Client: The target is septation protein SpoVG from an unclassified Bacillota bacterium: MELKLKSFTKVEKREDSKLRGYASVTIDDCFAVESIRLLEGVKGLYLGFPSREYVNKEGETVHKDTCHPVNPETRKQFEDLIFAEYNKSE

The starting antibody Fv, with its heavy (HC) and light (LC) chains each numbered sequentially, is: VH: EVQLVQSGAEVKKPGASVKVSCEASGYDFGSFYLNWVRQATGQGPEWMGWMIAKYGNTGYAQKFQGRVTLTGDTSISTAYMELSSLRSEDTAVYYCARTYGNNVTSYATYLRLWGRGTLVTVSS VL: DIVMTQSPSILSASVGDRVTITCRASQTIRDNLAWYQQKPAEAPKLLIYKASNLLSGVPSRFSGSGSGTEFTLTISSLQPDDFGIYYCQQSFTDPTNFGQGTKVEIK

Consultant: Every structure and every verdict on binding here comes from a computed interface, not a measurement.

Client: How does the first step, HC Gly101 to Asp with LC Asn32 to Pro, alter recognition of the target?

Consultant: Predicted recognition worsens. Neither this variant nor the starting design settles into a reliable pose, so contacts cannot explain the drop. The start remains the running best.

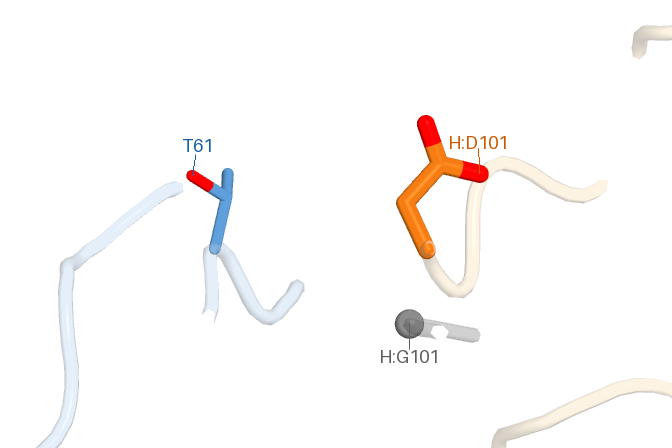
HC Gly101 to Asp with target Thr61; in close-ups the old side chain is gray, the new one orange and target residues blue. These views use one predicted model apiece and draw its polar contacts as dashes; the text counts only contacts that most of the models share.

Client: Is HC Gly56 to Asp expected to enhance or reduce affinity?

Consultant: It is expected to enhance it. Where the start had no dependable placement, the new carboxylate in CDR-H2 forms a salt bridge with Lys43 on a target loop. That charge pairing plausibly helps anchor the antibody. Asp56 is carried forward.

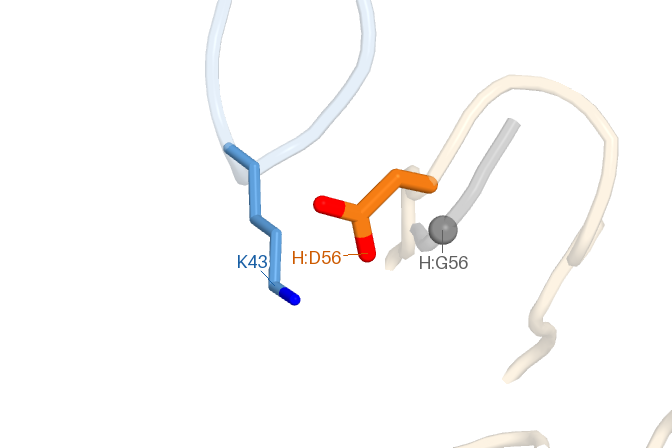
HC Gly56 to Asp, with target Lys43.

Client: After HC Asn57 to Asp and HC Thr58 to Glu, does the binder attach better?

Consultant: Yes, far better in the prediction. Asn57 hydrogen-bonded to the backbone of target Lys43 and Gly44 and lay against Tyr46. Asp57 instead rests on target Gly41 and Val42 and bonds to the backbone of Val42 and Lys43. Position 58 trades a backbone hydrogen bond with Val42 for packing and a second salt bridge with Lys43.

Nearby, HC Trp50 shifts from target Lys18 to Val42, and HC Tyr33 moves its hydrogen bond from target Tyr46 to Lys18. An acidic cluster seems to suit this lysine-bearing loop, though the two substitutions cannot be credited separately. Both join the running best.

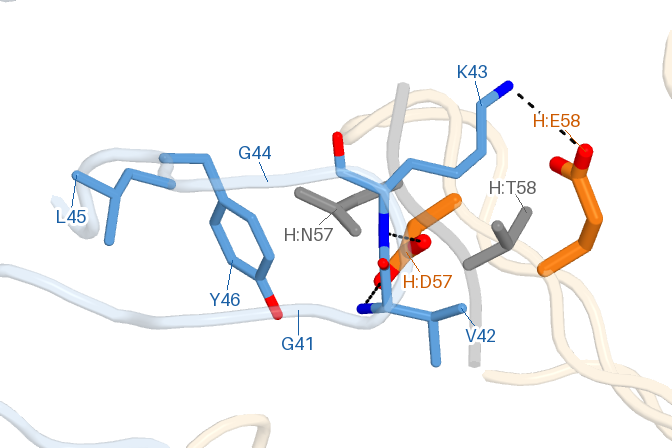
HC Asn57 to Asp and Thr58 to Glu, with target residues Gly41 through Tyr46.

Client: Comment on whether HC Gly101 to Arg with LC Arg30 to Tyr favours binding.

Consultant: The pair strongly disfavours predicted binding. Gly101, in CDR-H3, only grazed target Glu60 and Thr61, while LC Arg30 made a salt bridge with target Asp16. The variant has no reliable pose. Losing that bridge or crowding the glycine's site could each be responsible, and neither substitution is kept.

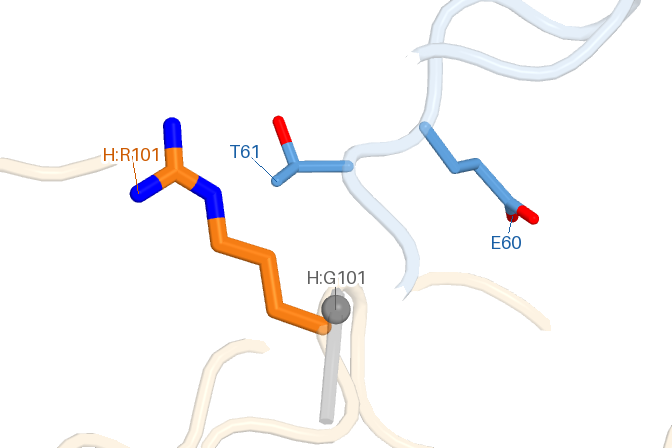
HC Gly101 to Arg, with target Glu60 and Thr61.

Client: What happens to recognition with HC Phe32 to Tyr, Val104 to Pro and Tyr107 to His?

Consultant: Modelled recognition worsens sharply. Phe32 packed against target Val62, which Tyr32 merely brushes. Yet Pro104 settles on target Leu39 and His63, where valine made only glancing contacts. His107 keeps the tyrosine's packing on target Asp16 and Lys18 and adds hydrogen bonds to the backbone of Asp16 and Ser17. The weakened Val62 contact or proline's backbone constraint may outweigh these additions, but the cause is unresolved. The running best stands.

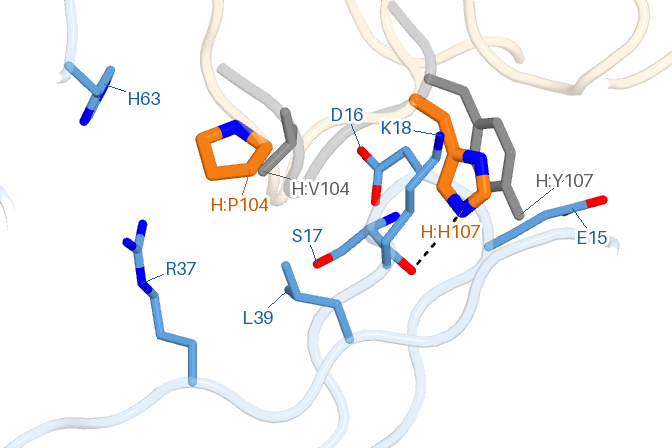
HC Tyr107 to His and Val104 to Pro, with target Asp16, Ser17, Lys18, Leu39 and His63.

Client: Should HC Asp57 to Ile with HC Gly101 to Leu raise or lower affinity?

Consultant: It is expected to lower it greatly, and the pose becomes uncertain. Isoleucine's side chain cannot hydrogen-bond to the backbone of target Val42 and Lys43, where Asp57 was held. Leucine adds bulk where glycine skimmed target Glu60 and Thr61. Asp, Arg and Leu at 101 have all appeared in poorer designs, suggesting a need for glycine, although each came with another substitution. Both changes are dropped.

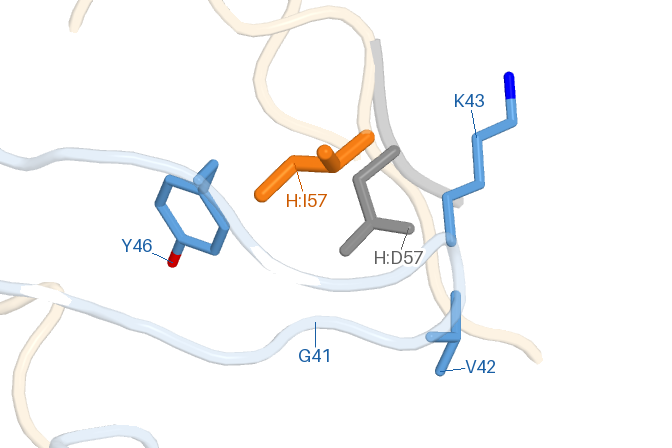
HC Asp57 to Ile, with target Gly41, Val42, Lys43 and Tyr46.

Client: With HC Tyr100 to Leu, HC Val104 to Ile and LC Asn32 to Tyr, is attachment better than before?

Consultant: Yes, the binder is predicted to attach better. Leu100 loses the tyrosine's hydrogen bond to the backbone of target Gly59 but still lies against Glu60. Ile104, one carbon larger than valine, turns a light touch into hydrophobic packing on Leu39 in a target strand. LC Tyr32 packs against and hydrogen-bonds to target Asp16, where asparagine had no lasting contact. HC Tyr33 also regains its bond to target Tyr46. The longer reach at HC 104 and LC 32 may explain the gain, and all three go forward together.

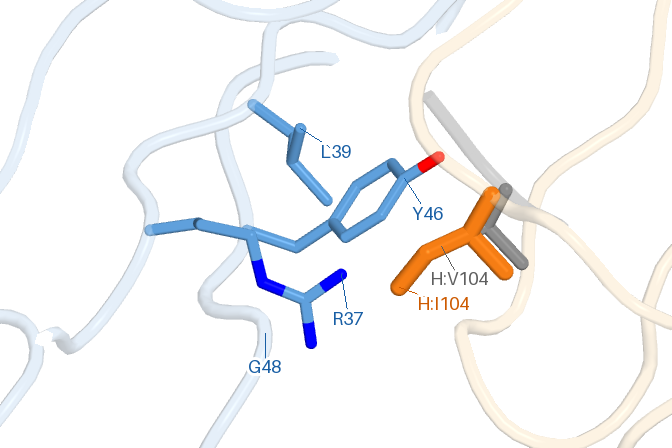
HC Val104 to Ile, with target Arg37, Leu39 and Tyr46.

Client: Do HC Tyr33 to Phe, Gly59 to Lys and Ile104 to Phe favour or disfavour binding?

Consultant: They heavily disfavour it in the model. Without its hydroxyl, position 33 loses hydrogen bonds to target Lys18 and Tyr46. Phe104 only skims target Leu39, so its ring appears to fit less well than isoleucine. The backbone bond from HC Gly101 to target Glu60 also disappears. Lys59 does pack on target Val42, which glycine hardly reached, but the set is discarded.

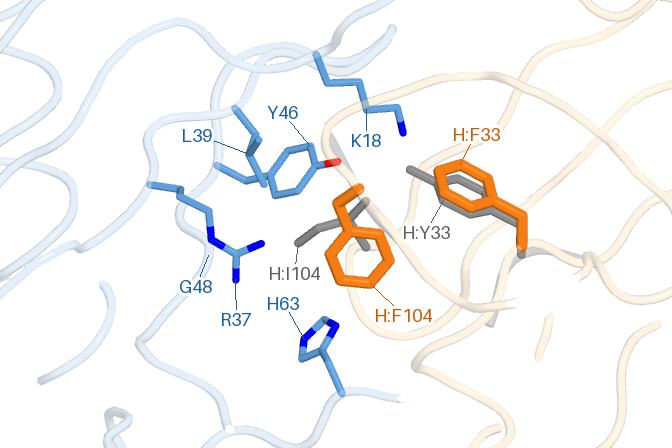
HC Ile104 to Phe and Tyr33 to Phe, with target Lys18, Arg37, Leu39 and Tyr46.

Client: How do HC Trp50 to Val and HC Ile104 to Glu alter recognition?

Consultant: Predicted recognition worsens. The small valine scarcely reaches target Val42, which tryptophan covered. Glu104 exchanges packing on target Leu39 for a salt bridge with Arg37, but also sits near the like charge of Asp65. HC Tyr107 gains a bond to the backbone of target Glu40. The new polar contacts apparently fail to repay two lost hydrophobic ones, and the running best is unchanged.

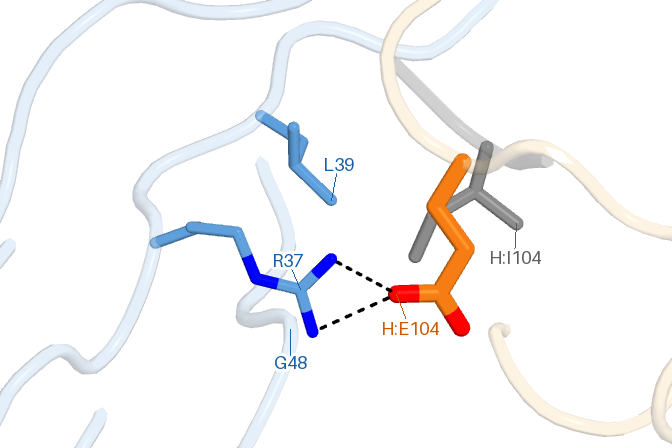
HC Ile104 to Glu, with target Arg37 and Leu39.

Client: Is HC Gly59 to Leu with HC Thr105 to Asp expected to be affinity-enhancing or affinity-reducing?

Consultant: It is expected to be neither. Leu59 rests on target Val42, which glycine only brushed. Asp105 keeps the backbone bond to target Lys18, shows another to Ser17 and forms a salt bridge with Arg37, but gives up threonine's packing on Leu39. Gains and losses may cancel, so the running best stays.

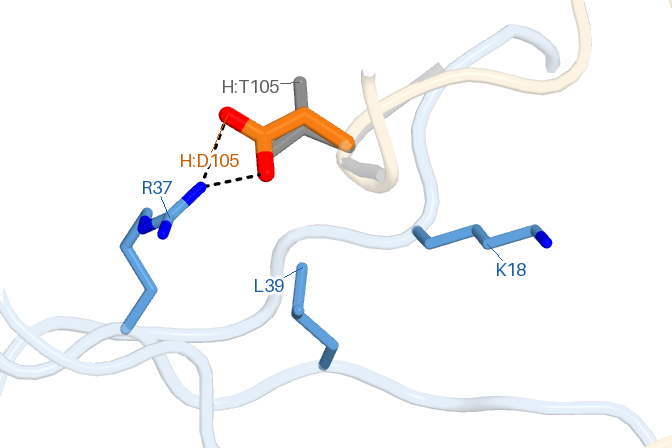
HC Thr105 to Asp, with target Lys18, Arg37 and Leu39.

Client: Does the binder attach better after HC Ser106 to Thr and HC Thr109 to Lys?

Consultant: Yes, predicted attachment improves. Position 106 only grazes target Asp16 and Lys18 before and after, and 109 has no stable target contact in either form. Elsewhere, HC Asp57 gains packing on target Tyr46 while HC Tyr33 loses its bond to that residue. These contacts do not explain the improvement; an effect on the shape of CDR-H3 is possible. Both substitutions enter the running best.

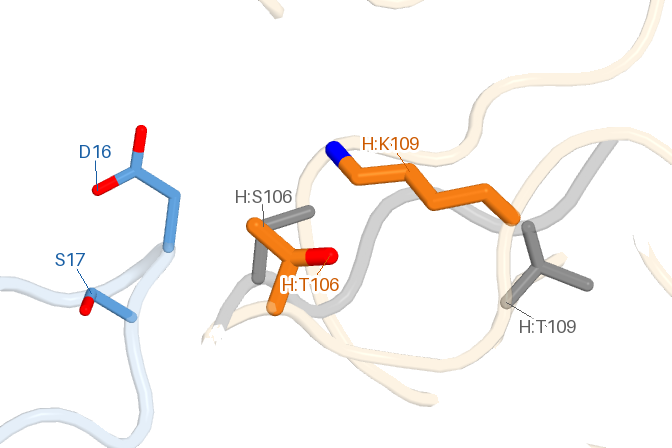
HC Ser106 to Thr and Thr109 to Lys, with target Asp16 and Ser17.

Client: Comment on the effect of HC Thr105 to Leu with LC Leu55 to Ala on binding.

Consultant: They disfavour modelled binding. In the running best, Thr105 bonds through its backbone to target Ser17 and Lys18 and packs on Leu39. Leu105 keeps only the Lys18 bond and leans on target Arg37 instead. LC position 55 makes no lasting target contact either way, which casts suspicion on position 105. Neither change is kept.

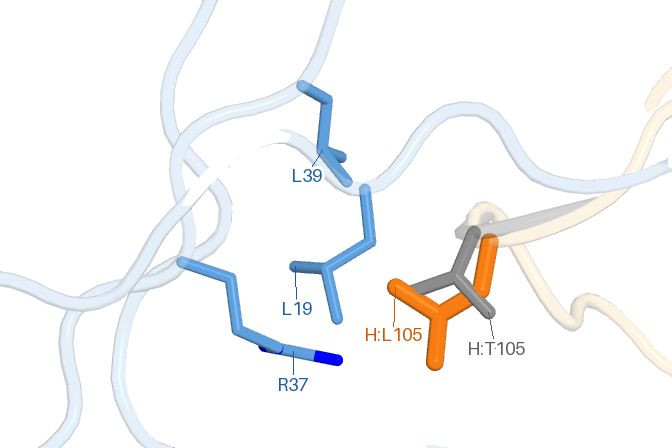
HC Thr105 to Leu, with target Leu19, Arg37 and Leu39.

Client: How does recognition change when HC Thr105 to Leu comes with HC Tyr110 to Phe?

Consultant: It is predicted to worsen greatly. Here Leu105 retains both backbone bonds and the Leu39 contact, adding target Leu19 and Arg37. Neither residue at 110 engages the target steadily. LC Tyr32 stops packing on target Asp16, a small visible loss for so large a drop. The running best holds.

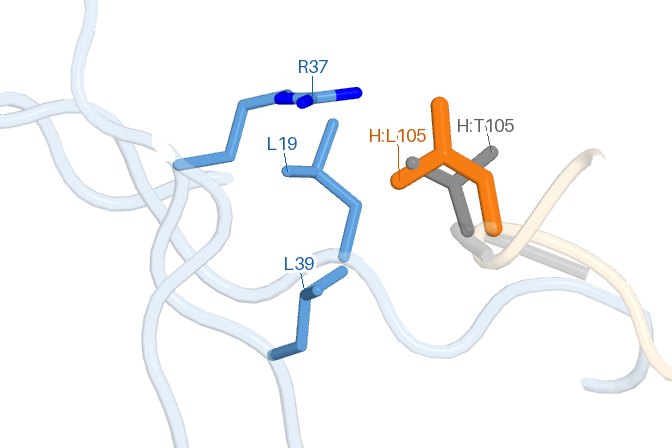
HC Thr105 to Leu, shown with target Leu19, Arg37 and Leu39.

Client: Are HC Thr99 to Val, HC Thr105 to Leu and LC Leu55 to Ala expected to enhance or reduce affinity?

Consultant: They are expected to reduce it. Val99 brushes target Glu60 just as threonine did, and LC position 55 still has no steady contact. Leu105 preserves the threonine's contacts and adds target Leu19, while HC Asp57 loses its packing on target Tyr46. The contacts give no clear cause, and the set is not adopted.

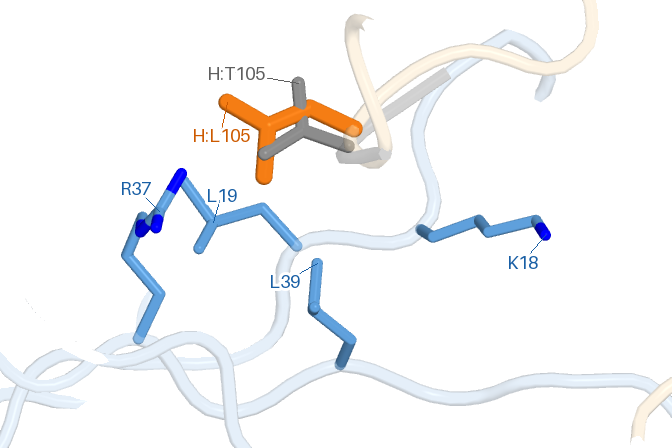
HC Thr105 to Leu, with target Lys18, Leu19, Arg37 and Leu39.

Client: After HC Thr105 to Leu, HC Tyr110 to Phe and LC Thr96 to Ser, does it attach better?

Consultant: No, it is predicted to attach far less well. Leu105 lies against target Leu19 and Arg37 but loses Leu39 and the Ser17 bond. HC 110 and LC 96 make no stable target contact before or after, though LC Thr93 comes away from target Glu15. The hold on that target loop may be loosening. Nothing is carried forward.

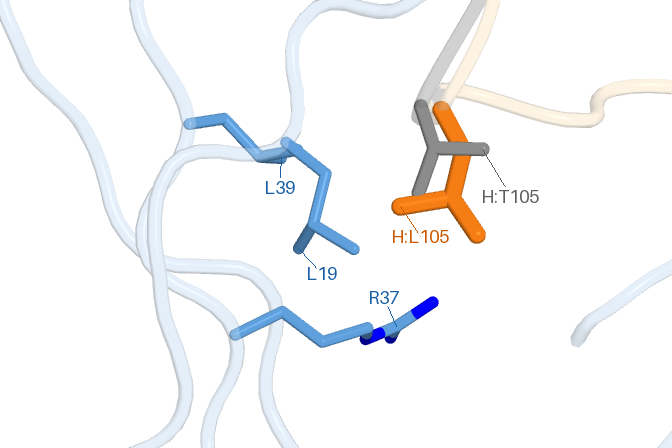
HC Thr105 to Leu, alongside target Leu19, Arg37 and Leu39.

Client: Does HC Thr105 to Leu alone favour or disfavour binding?

Consultant: It strongly disfavours predicted binding, so this substitution is enough to do harm. Leucine keeps the bonds to target Ser17 and Lys18 and packs on Leu19 and Arg37 as well as Leu39, while HC Asp57 loses target Tyr46. Since the design with Asp105 held level, I infer that the site suits a compact polar residue better than a larger hydrophobic one, though the contacts do not show why. Thr105 stays.

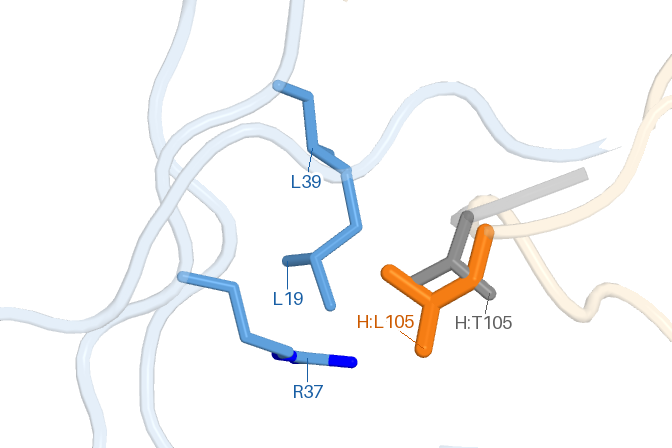
HC Thr105 to Leu as a single substitution, with target Leu19, Arg37 and Leu39.

Client: How do HC Thr99 to Val, HC Thr105 to Leu and LC Thr96 to Ser alter recognition?

Consultant: Computed recognition worsens. Leu105 keeps the bond to target Lys18 and packs on Leu19, but loses Ser17 and Leu39. Position 99 still just grazes target Glu60, and LC 96 remains without steady contact. HC Gly101 loses its bond to target Glu60, and LC Thr93 its packing on Glu15. The contacts do not reveal why the drop is milder than with leucine alone. The running best stays.

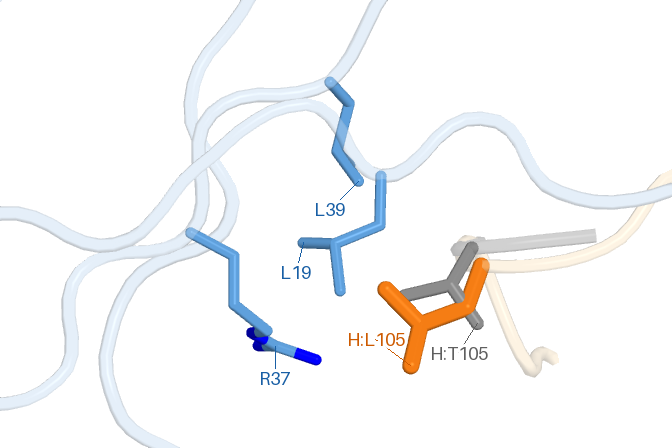
HC Thr105 to Leu, together with target Leu19, Arg37 and Leu39.

Client: Which design is best overall?

Consultant: The one completed by HC Thr106 and Lys109, which also carries HC Asp56, Asp57, Glu58, Leu100 and Ile104 and LC Tyr32. It has a confidently modelled interface and far better predicted binding than the start: VH: EVQLVQSGAEVKKPGASVKVSCEASGYDFGSFYLNWVRQATGQGPEWMGWMIAKYDDEGYAQKFQGRVTLTGDTSISTAYMELSSLRSEDTAVYYCARTLGNNITTYAKYLRLWGRGTLVTVSS VL: DIVMTQSPSILSASVGDRVTITCRASQTIRDYLAWYQQKPAEAPKLLIYKASNLLSGVPSRFSGSGSGTEFTLTISSLQPDDFGIYYCQQSFTDPTNFGQGTKVEIK

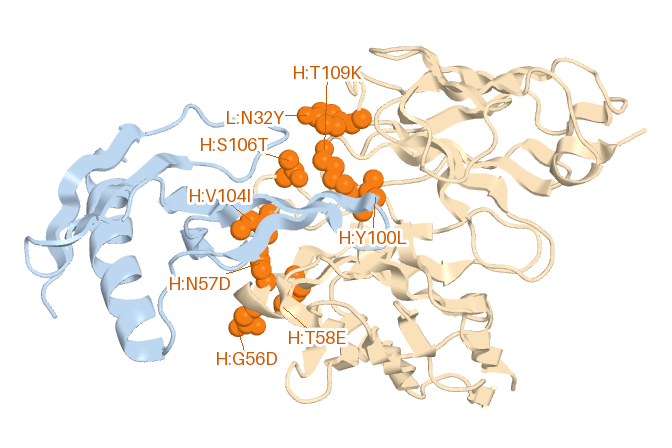
The whole final complex, with the target pale blue, the binder pale orange and side chains that differ from the start as orange spheres.

Client: What does this target want from a binder?

Consultant: The predictions favour acidic residues in CDR-H2. HC Asp56 and Glu58 pair with target Lys43, while HC Asp57 pairs with Lys18 and bonds to the backbone of the Lys43 loop. The target's acids take the opposite charge: Asp65 meets HC Lys54, Glu60 meets HC Arg98, and Asp16 meets LC Arg30.

They also favour well-fitted packing, with HC Ile104 on target Leu39, HC Trp50 on Val42, HC Phe32 on Val62 and HC Tyr55 on Tyr46. The target loop from Glu15 to Lys18 takes aromatic residues, namely HC Tyr107, LC Phe92 and the hydrogen-bonding HC Tyr33 and LC Tyr32. Small residues in CDR-H3 supply further hydrogen bonds: HC Gly101 to target Glu60, Asn102 to His63, and Thr105 to Ser17 and Lys18.

The clearest thing to avoid is leucine at HC 105. Replacing HC Gly101, putting Pro, Phe or Glu at HC 104, or removing the polar groups of HC Tyr33, HC Asp57 or LC Arg30 also looks unfavourable, though those changes appear only in combinations. Extra contacts alone do not reliably improve predicted binding.